The target was an HPt domain-containing protein from Nautiliaceae, and the sequence used may represent a single domain of it. HPt domains typically relay phosphoryl groups in two-component signalling.

Target sequence: MGIQDYLYNEFDSNIIEEFLMMLDIMEDNLDLTIERLYTNYDEAVNDLFRMFHNLKSATAYLKIDRIKNFAHFVEDVLDKAREKHDVKEDLIDWLFKVADQFHEWYGNIDRNEELAPLHPDIFKVPKL

Starting 82-residue minibinder: SLIVERIELLALLFIVLRLAQEAYKKGLISEEVAEKIIEHYERKAREAEETGRYRAANRELAEAAERIADPGRLQEVVRRVN

Co-folded model of the target and the binder:
Amino acid sequence: MGIQDYLYNEFDSNIIEEFLMMLDIMEDNLDLTIERLYTNYDEAVNDLFRMFHNLKSATAYLKIDRIKNFAHFVEDVLDKAREKHDVKEDLIDWLFKVADQFHEWYGNIDRNEELAPLHPDIFKVPKL
Amino acid sequence: SLIVERIELLALLFIVLRLAQEAYKKGLISEEVAEKIIEHYERKAREAEETGRYRAANRELAEAAERIADPGRLQEVVRRVN
């Protein structure tokens, strides 16, 4: 059963349509926000934290536990990164792996597929 | 940033709508009242997108979510939309 089949069976269509719109905006802007770490670290790292906080909250209500747990893990790393002021290459490399995971799940959702498994490299926490 | 404020607007609107429907399913409010809550906050979100005034709307949506999730405070929201 694909993810959209699950969502439309369990929730009203207007709720799911709002969730999908949120995902579309995040998909369009995630890579660009990561790149802004080079030019405005403090603003970009806070923006990334808030993006994953909101993803965690939305997927918790929809009981999409795999994405919720991923977002929580990413949020925790970003919470620590907000205490820094300099971009580190390890953080950038890791965030693009995070983005690749998000893009893969976004594509699964868009095509009404099952979610791909989490890439294990996500657990290799960056040095901050 | 404006993009993150817009993402937050959509997430909070989603949460308010979900909570209103849960309140209806639990028998705490009627279908008509749930529809009024949904319409009210959908309108607030549209106004925020049209004007760019996301922070005020996000504060209001967050407060609404807290009130709808708490049965002791749910009637505050019901009175507001009537």

The site on the target was mostly helical. Its nonpolar residues included I15, F19, M21, M22, I25, M26, M51, Y61 and L62, accompanied by the acidic D12, E17, E18 and D47 and the basic R50. The binder lay against it through its first helix. All structures and binding effects were computational predictions from modelled interfaces, not measurements.

## Mutant 1: A34->Y

A34, in the binder's second helix, had no persistent contact with the target. Tyrosine was predicted to strengthen binding, and this mutant became the running best. Y34 hydrogen-bonded to target D12, while binder L13 gained contact with target E18. The longer side chain probably reached a polar partner that alanine could not.

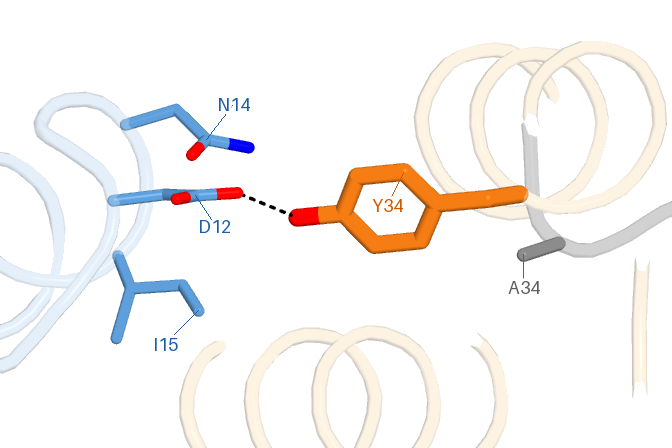
A34->Y near target D12, N14 and I15, with the old side chain gray, the new one orange and target residues blue. Dashes in these pictures mark polar contacts in a single prediction; some don't hold up in repeat predictions, and the text doesn't count them.

## Mutant 2: I3->H

Binder I3, early in the first helix, rested against target N29. With histidine there, the design ranked far lower than the running best. H3 kept that contact, touched target M51 and hydrogen-bonded to target T33, so the contacts did not explain the loss.

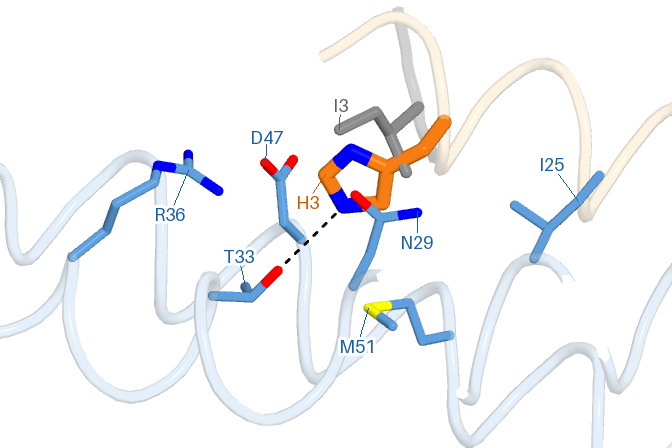
I3->H near target N29, T33 and M51.

## Mutant 3: S1->H

The binder's N-terminal S1 hydrogen-bonded to target D47 through both backbone and side chain. Histidine was expected to reduce affinity sharply. The complex could not be modelled reliably, but the ring may have been too bulky for the place the small hydroxyl had occupied.

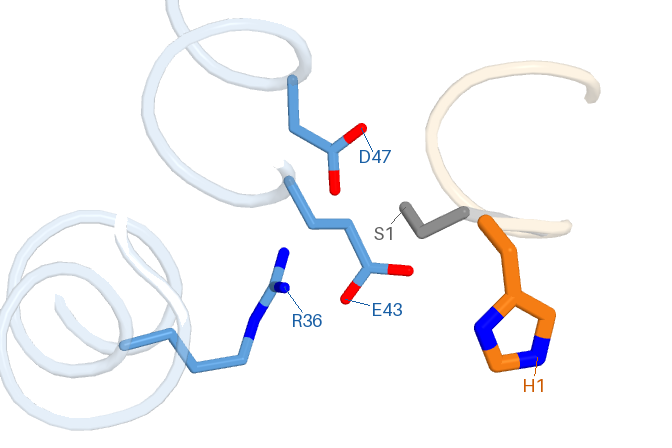
S1->H near target R36, E43 and D47.

## Mutant 4: I15->W

In the binder's first helix, I15 lay against target Y61. Tryptophan was predicted to weaken binding greatly. No dependable binding geometry emerged; possibly the indole could not fit beside the tyrosine without displacing the helix.

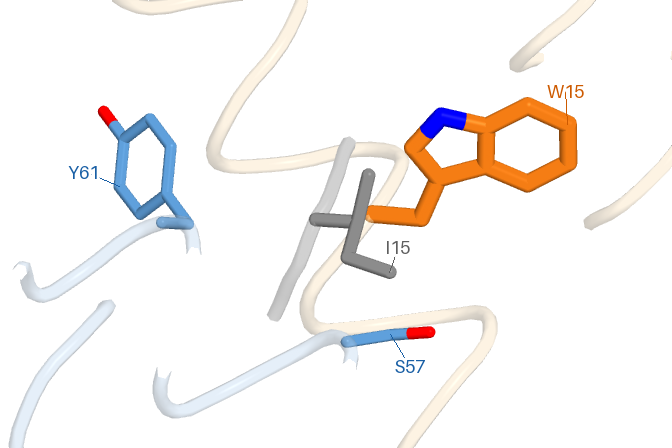
Binder I15->W near target S57 and Y61.

## Mutant 5: I7->W

Binder I7 nestled among target M22, I25, M26 and M51. The tryptophan mutant ranked far lower, and its placement on the target was uncertain. Although methionines are flexible, this nonpolar pocket probably lacked room for a rigid double ring.

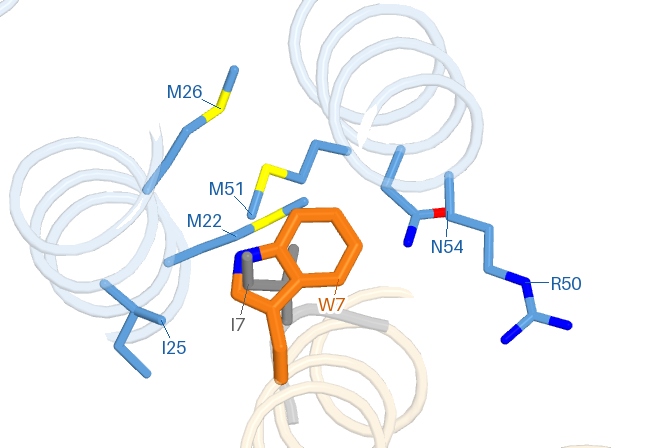
I7->W among target M22, I25, M26 and M51.

## Mutant 6: V4->E/R55->A

Binder V4 touched target D47, R50 and M51, whereas R55, in the binder's third helix, had no regular partner on the target. Together the mutations were expected to reduce affinity severely, and no trustworthy complex resulted. A carboxylate beside target D47 was a plausible cause, although neither mutation was tested alone.

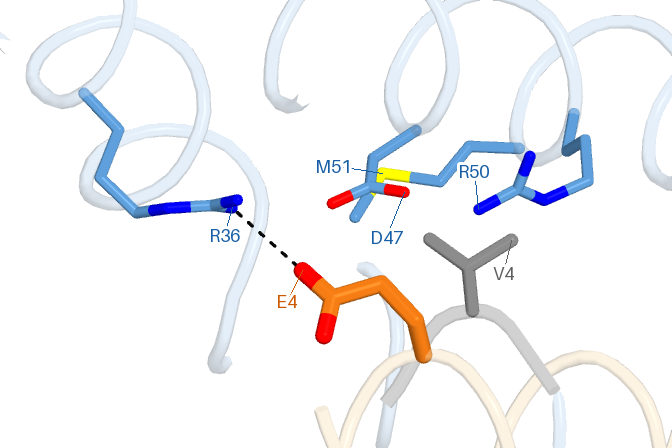
V4->E near target D47, R50 and M51.

## Mutant 7: E8->V

Binder E8 formed a salt bridge with target R50 and leaned on target N54. Valine was predicted to weaken binding substantially. Its contacts could not be assigned with confidence, but losing the charge pair offered a likely explanation.

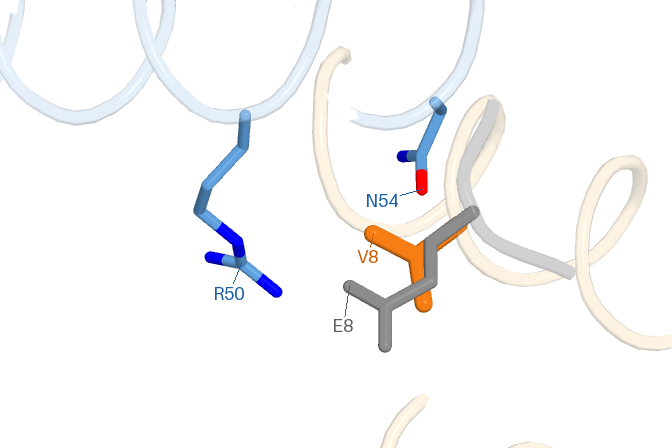
E8->V near target R50 and N54.

## Mutant 8: E5->F/L13->Y

Binder E5 also paired with target R50, and binder L13 touched target E18. With aromatic residues at both positions, the design ranked far lower. It had no well-defined bound arrangement, and the lost salt bridge could not be separated from possible crowding by either ring.

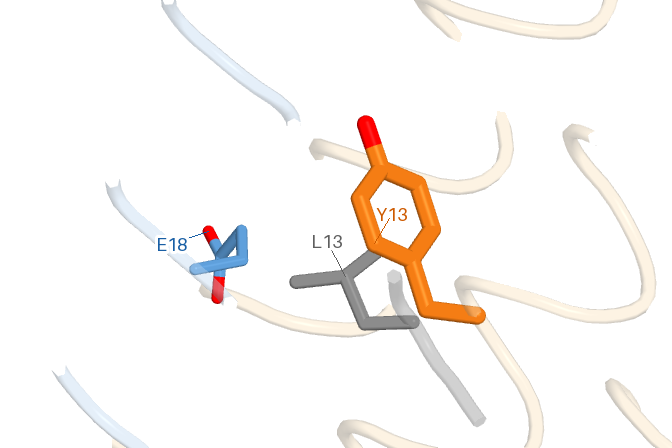
L13->Y beside target E18.

## Mutant 9: S1->A/E8->K

Binder S1 hydrogen-bonded to target D47, while binder E8 engaged target R50 and N54. The double mutation was expected to reduce affinity greatly, and left the binding mode unresolved. Lysine may have turned attraction to R50 into repulsion, though this mutant alone could not apportion the effect.

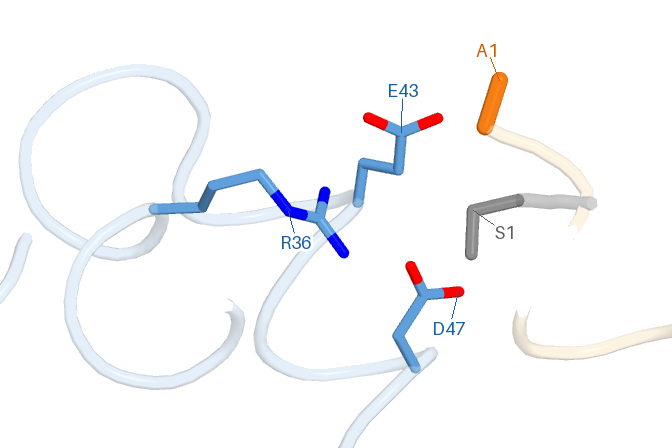
S1->A, laid onto the earlier design's pose, near target R36, E43 and D47.

## Mutant 10: I7->Y

Tyrosine replaced binder I7 in the pocket formed by target M22, I25, M26 and M51. It was predicted to weaken binding markedly and gave no reliable interface. As with tryptophan, the aromatic ring was probably too large. The running best still carried only A34->Y.

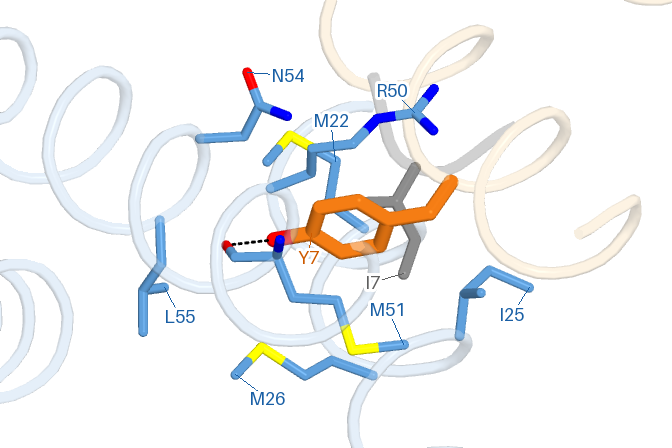
I7->Y among target M22, I25, M26 and M51.

## Mutant 11: F14->I

F14, midway along the binder's first helix, contacted target I15, F19, A58, Y61 and L62. Isoleucine was expected to enhance affinity greatly and was carried forward. I14 sat against target E18, F19 and L62. Elsewhere, binder I7 reached target N54, and binder R18 met target L62 while approaching the like-charged K63. The smaller side chain may have let the helix settle more comfortably, even though it touched less of the nonpolar patch itself.

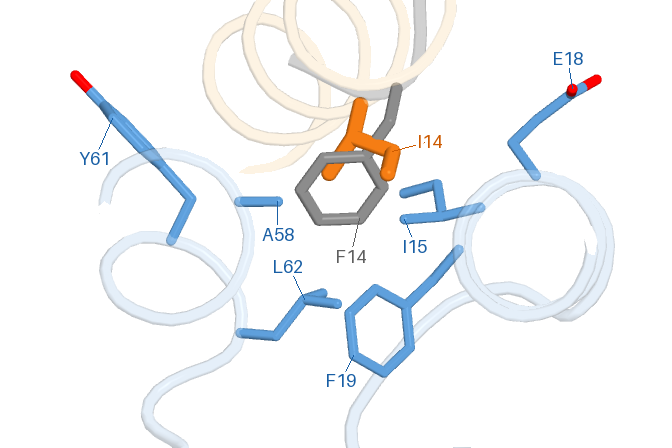
F14->I near target E18, F19, Y61 and L62.

## Mutant 12: E8->P/L13->M

Binder E8 still engaged target R50 and N54, and binder L13 lay on target E18. This mutant ranked far below the new running best. P8 and M13 retained the N54 and E18 contacts, but the salt bridge disappeared, as did binder S1's hydrogen bonds to target D47 and binder V4's contact with target M51. Proline may have distorted the helix besides removing the charge, although a contribution from methionine could not be excluded.

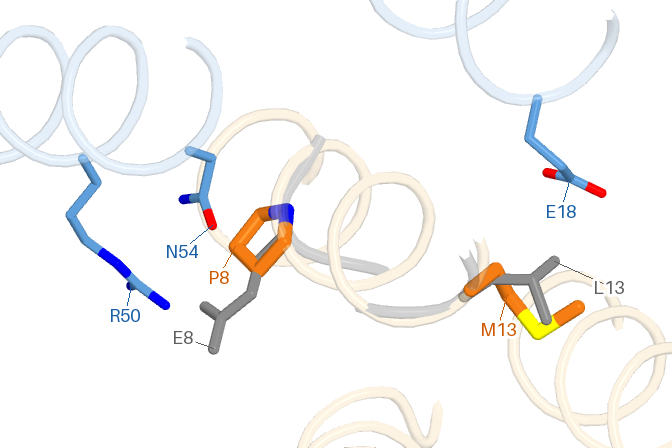
E8->P/L13->M near target E18, R50 and N54.

## Mutant 13: S1->A

Binder S1, the hydrogen-bonding partner of target D47, was now changed to alanine on its own. Predicted binding was essentially unchanged, and serine was retained. A1 only grazed D47, suggesting that these terminal hydrogen bonds contributed little and that the earlier S1->A/E8->K result owed more to the lysine.

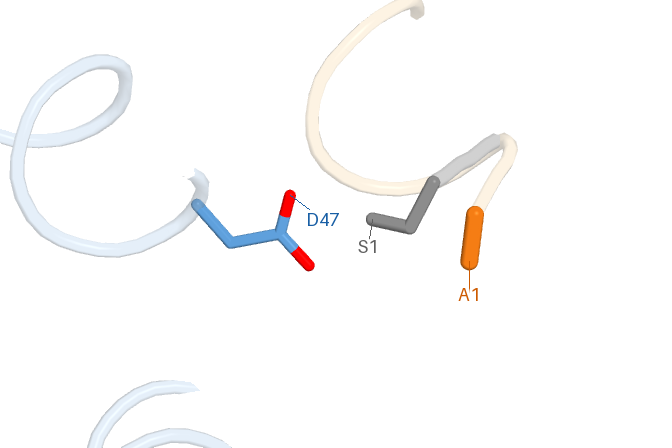
S1->A beside target D47.

## Mutant 14: E8->R

Arginine reversed the charge of binder E8, which faced target R50 and N54. The mutation was predicted to weaken binding. R8 still touched N54, and binder L17 gained contact with target N14, but neither binder position 5 nor 8 now paired with R50. Binder S1 also lost its backbone bond to target D47, and binder R18 left target I15. Like the other replacements here, this pointed to a preference for an acid opposite R50.

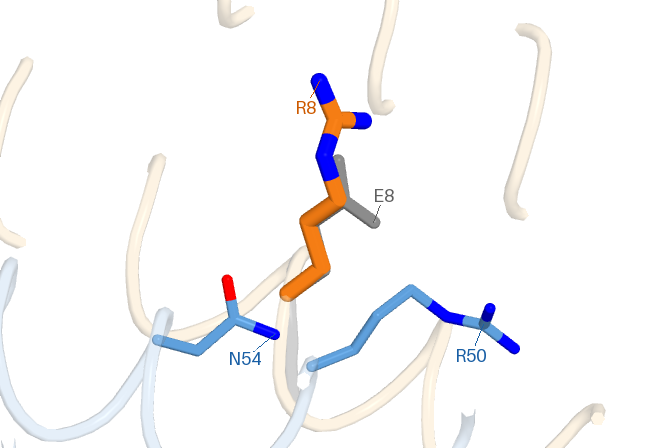
E8->R near target R50 and N54.

## Mutant 15: L10->F

Binder L10 lay across target M21 and M22. The phenylalanine mutant ranked about level with the running best and was not kept. F10 preserved both contacts and added target E18 and I25. There was apparently room for a ring, but little to gain from it.

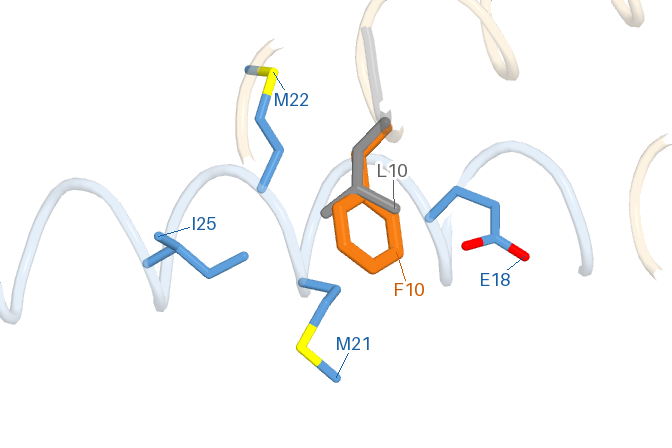
L10->F near target E18, M21, M22 and I25.

## Mutant 16: R18->V/E42->R

Binder R18 touched target F11, I15, Y61 and L62 and hydrogen-bonded to the Y61 backbone, but lay near the positive K63. E42, in the binder's second helix, hydrogen-bonded to target N14 close to the negative E18. The pair of mutations was expected to enhance affinity and joined the running best.

V18 kept the contacts with target F11, I15 and Y61. R42 maintained the bond to target N14 and formed salt bridges with E17 and E18. Binder Q21 exchanged its bond to the target D12 side chain for bonds to the E10 and D12 backbone and regained target I15, while binder I7 lost target N54. Relief of like-charge repulsion at both positions plausibly helped, but neither mutation could be credited separately.

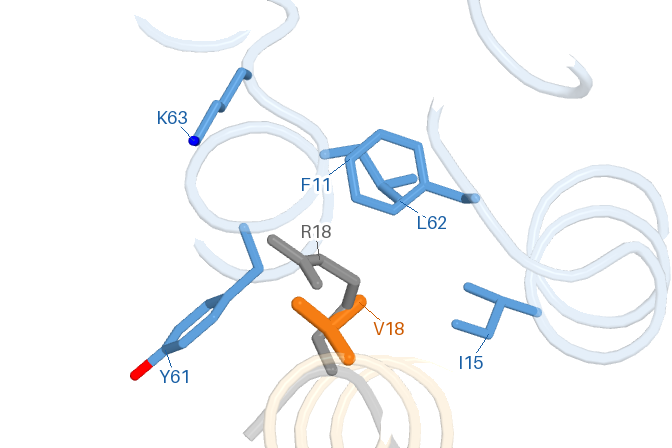
R18->V near target F11, I15, Y61, L62 and K63.

## Mutant 17: I3->Y/K25->I

Binder I3 rested on target N29, and binder K25 merely brushed target E10. Expected affinity stayed about the same, and the pair was not adopted. Y3 touched target N29 and M51 and hydrogen-bonded to T33 and R36, while binder I25 had no lasting contact. Binder S1 traded its backbone bond to target D47 for a bond to R36. The new hydrogen bonds may only have repaid the cost of displacing water.

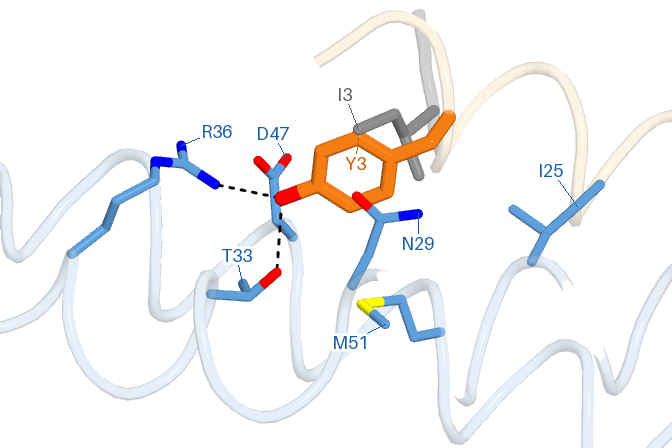
I3->Y near target N29, T33, R36 and M51.

## Mutant 18: I7->E

Glutamate replaced binder I7 among target M22, I25, M26 and M51. The mutant ranked about the same, so isoleucine stayed. E7 contacted the same methionines and hydrogen-bonded to target N54. Unlike the aromatic rings tried in an earlier background, its slender chain could perhaps fit the pocket while directing its charge toward a polar edge.

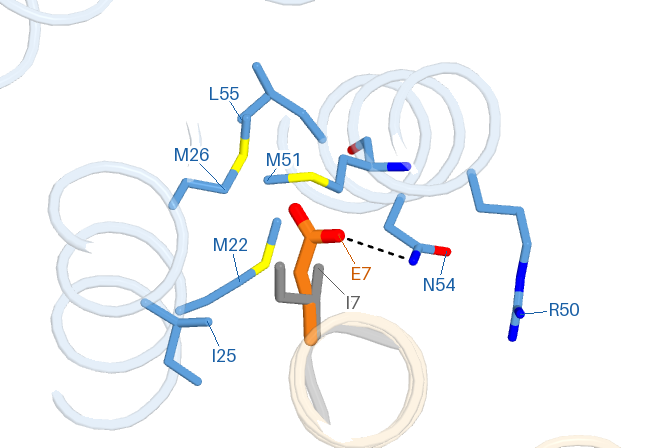
I7->E near target M22, M26, M51 and N54.

## Mutant 19: E5->R

Binder E5 formed a salt bridge with target R50. Arginine left predicted binding roughly unchanged and was not carried forward. R5 sat near R50 despite their like charges, suggesting that this salt bridge mattered less than the one from binder E8.

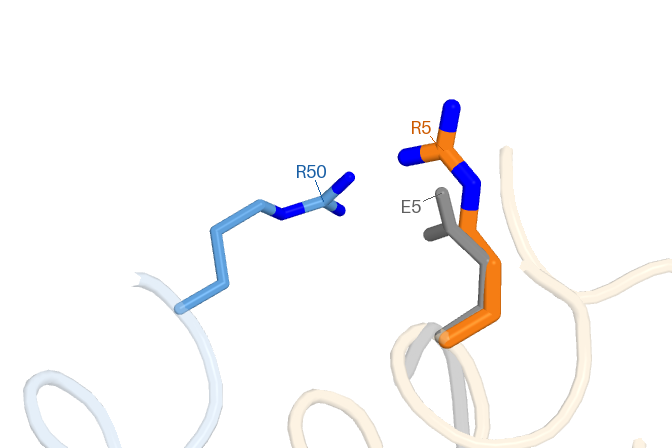
E5->R beside target R50.

## What the predictions favored

The best design overall carried F14->I/R18->V/A34->Y/E42->R. It ranked far higher than the start, and its interface was modelled with confidence.

Final sequence: SLIVERIELLALLIIVLVLAQEAYKKGLISEEVYEKIIEHYRRKAREAEETGRYRAANRELAEAAERIADPGRLQEVVRRVN

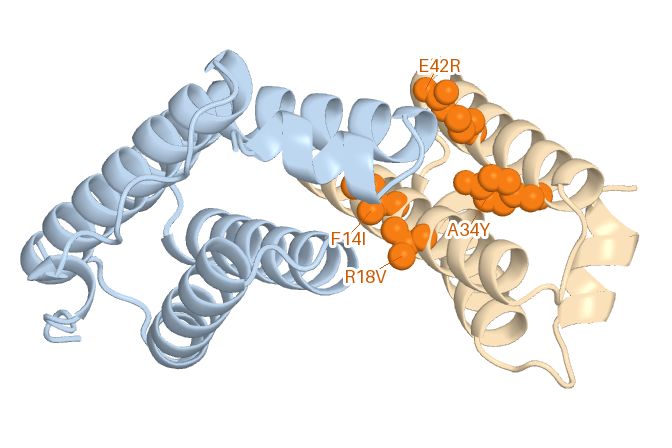
The final complex, with the target pale blue, the binder pale orange and side chains that differ from the start as orange spheres.

The predictions favored a first helix that presented moderately sized nonpolar side chains: binder I7 and L10 against the target's methionines, I14 against target F19 and L62, and binder I15 against target Y61. Isoleucine was much preferred to phenylalanine at position 14. Among the binder's polar residues, the favored choices were glutamate at 8 opposite target R50 and tyrosine at 34 within reach of target D12. Valine at 18 and arginine at 42, the latter facing target E17 and E18, were favored as a pair.

The binder tolerated alanine at 1, arginine at 5, glutamate at 7 and phenylalanine at 10 without predicted gain. The predictions argued against large aromatic rings at 7, tryptophan at 15, histidine at 1 or 3, and every tested design that gave up the acid at 8.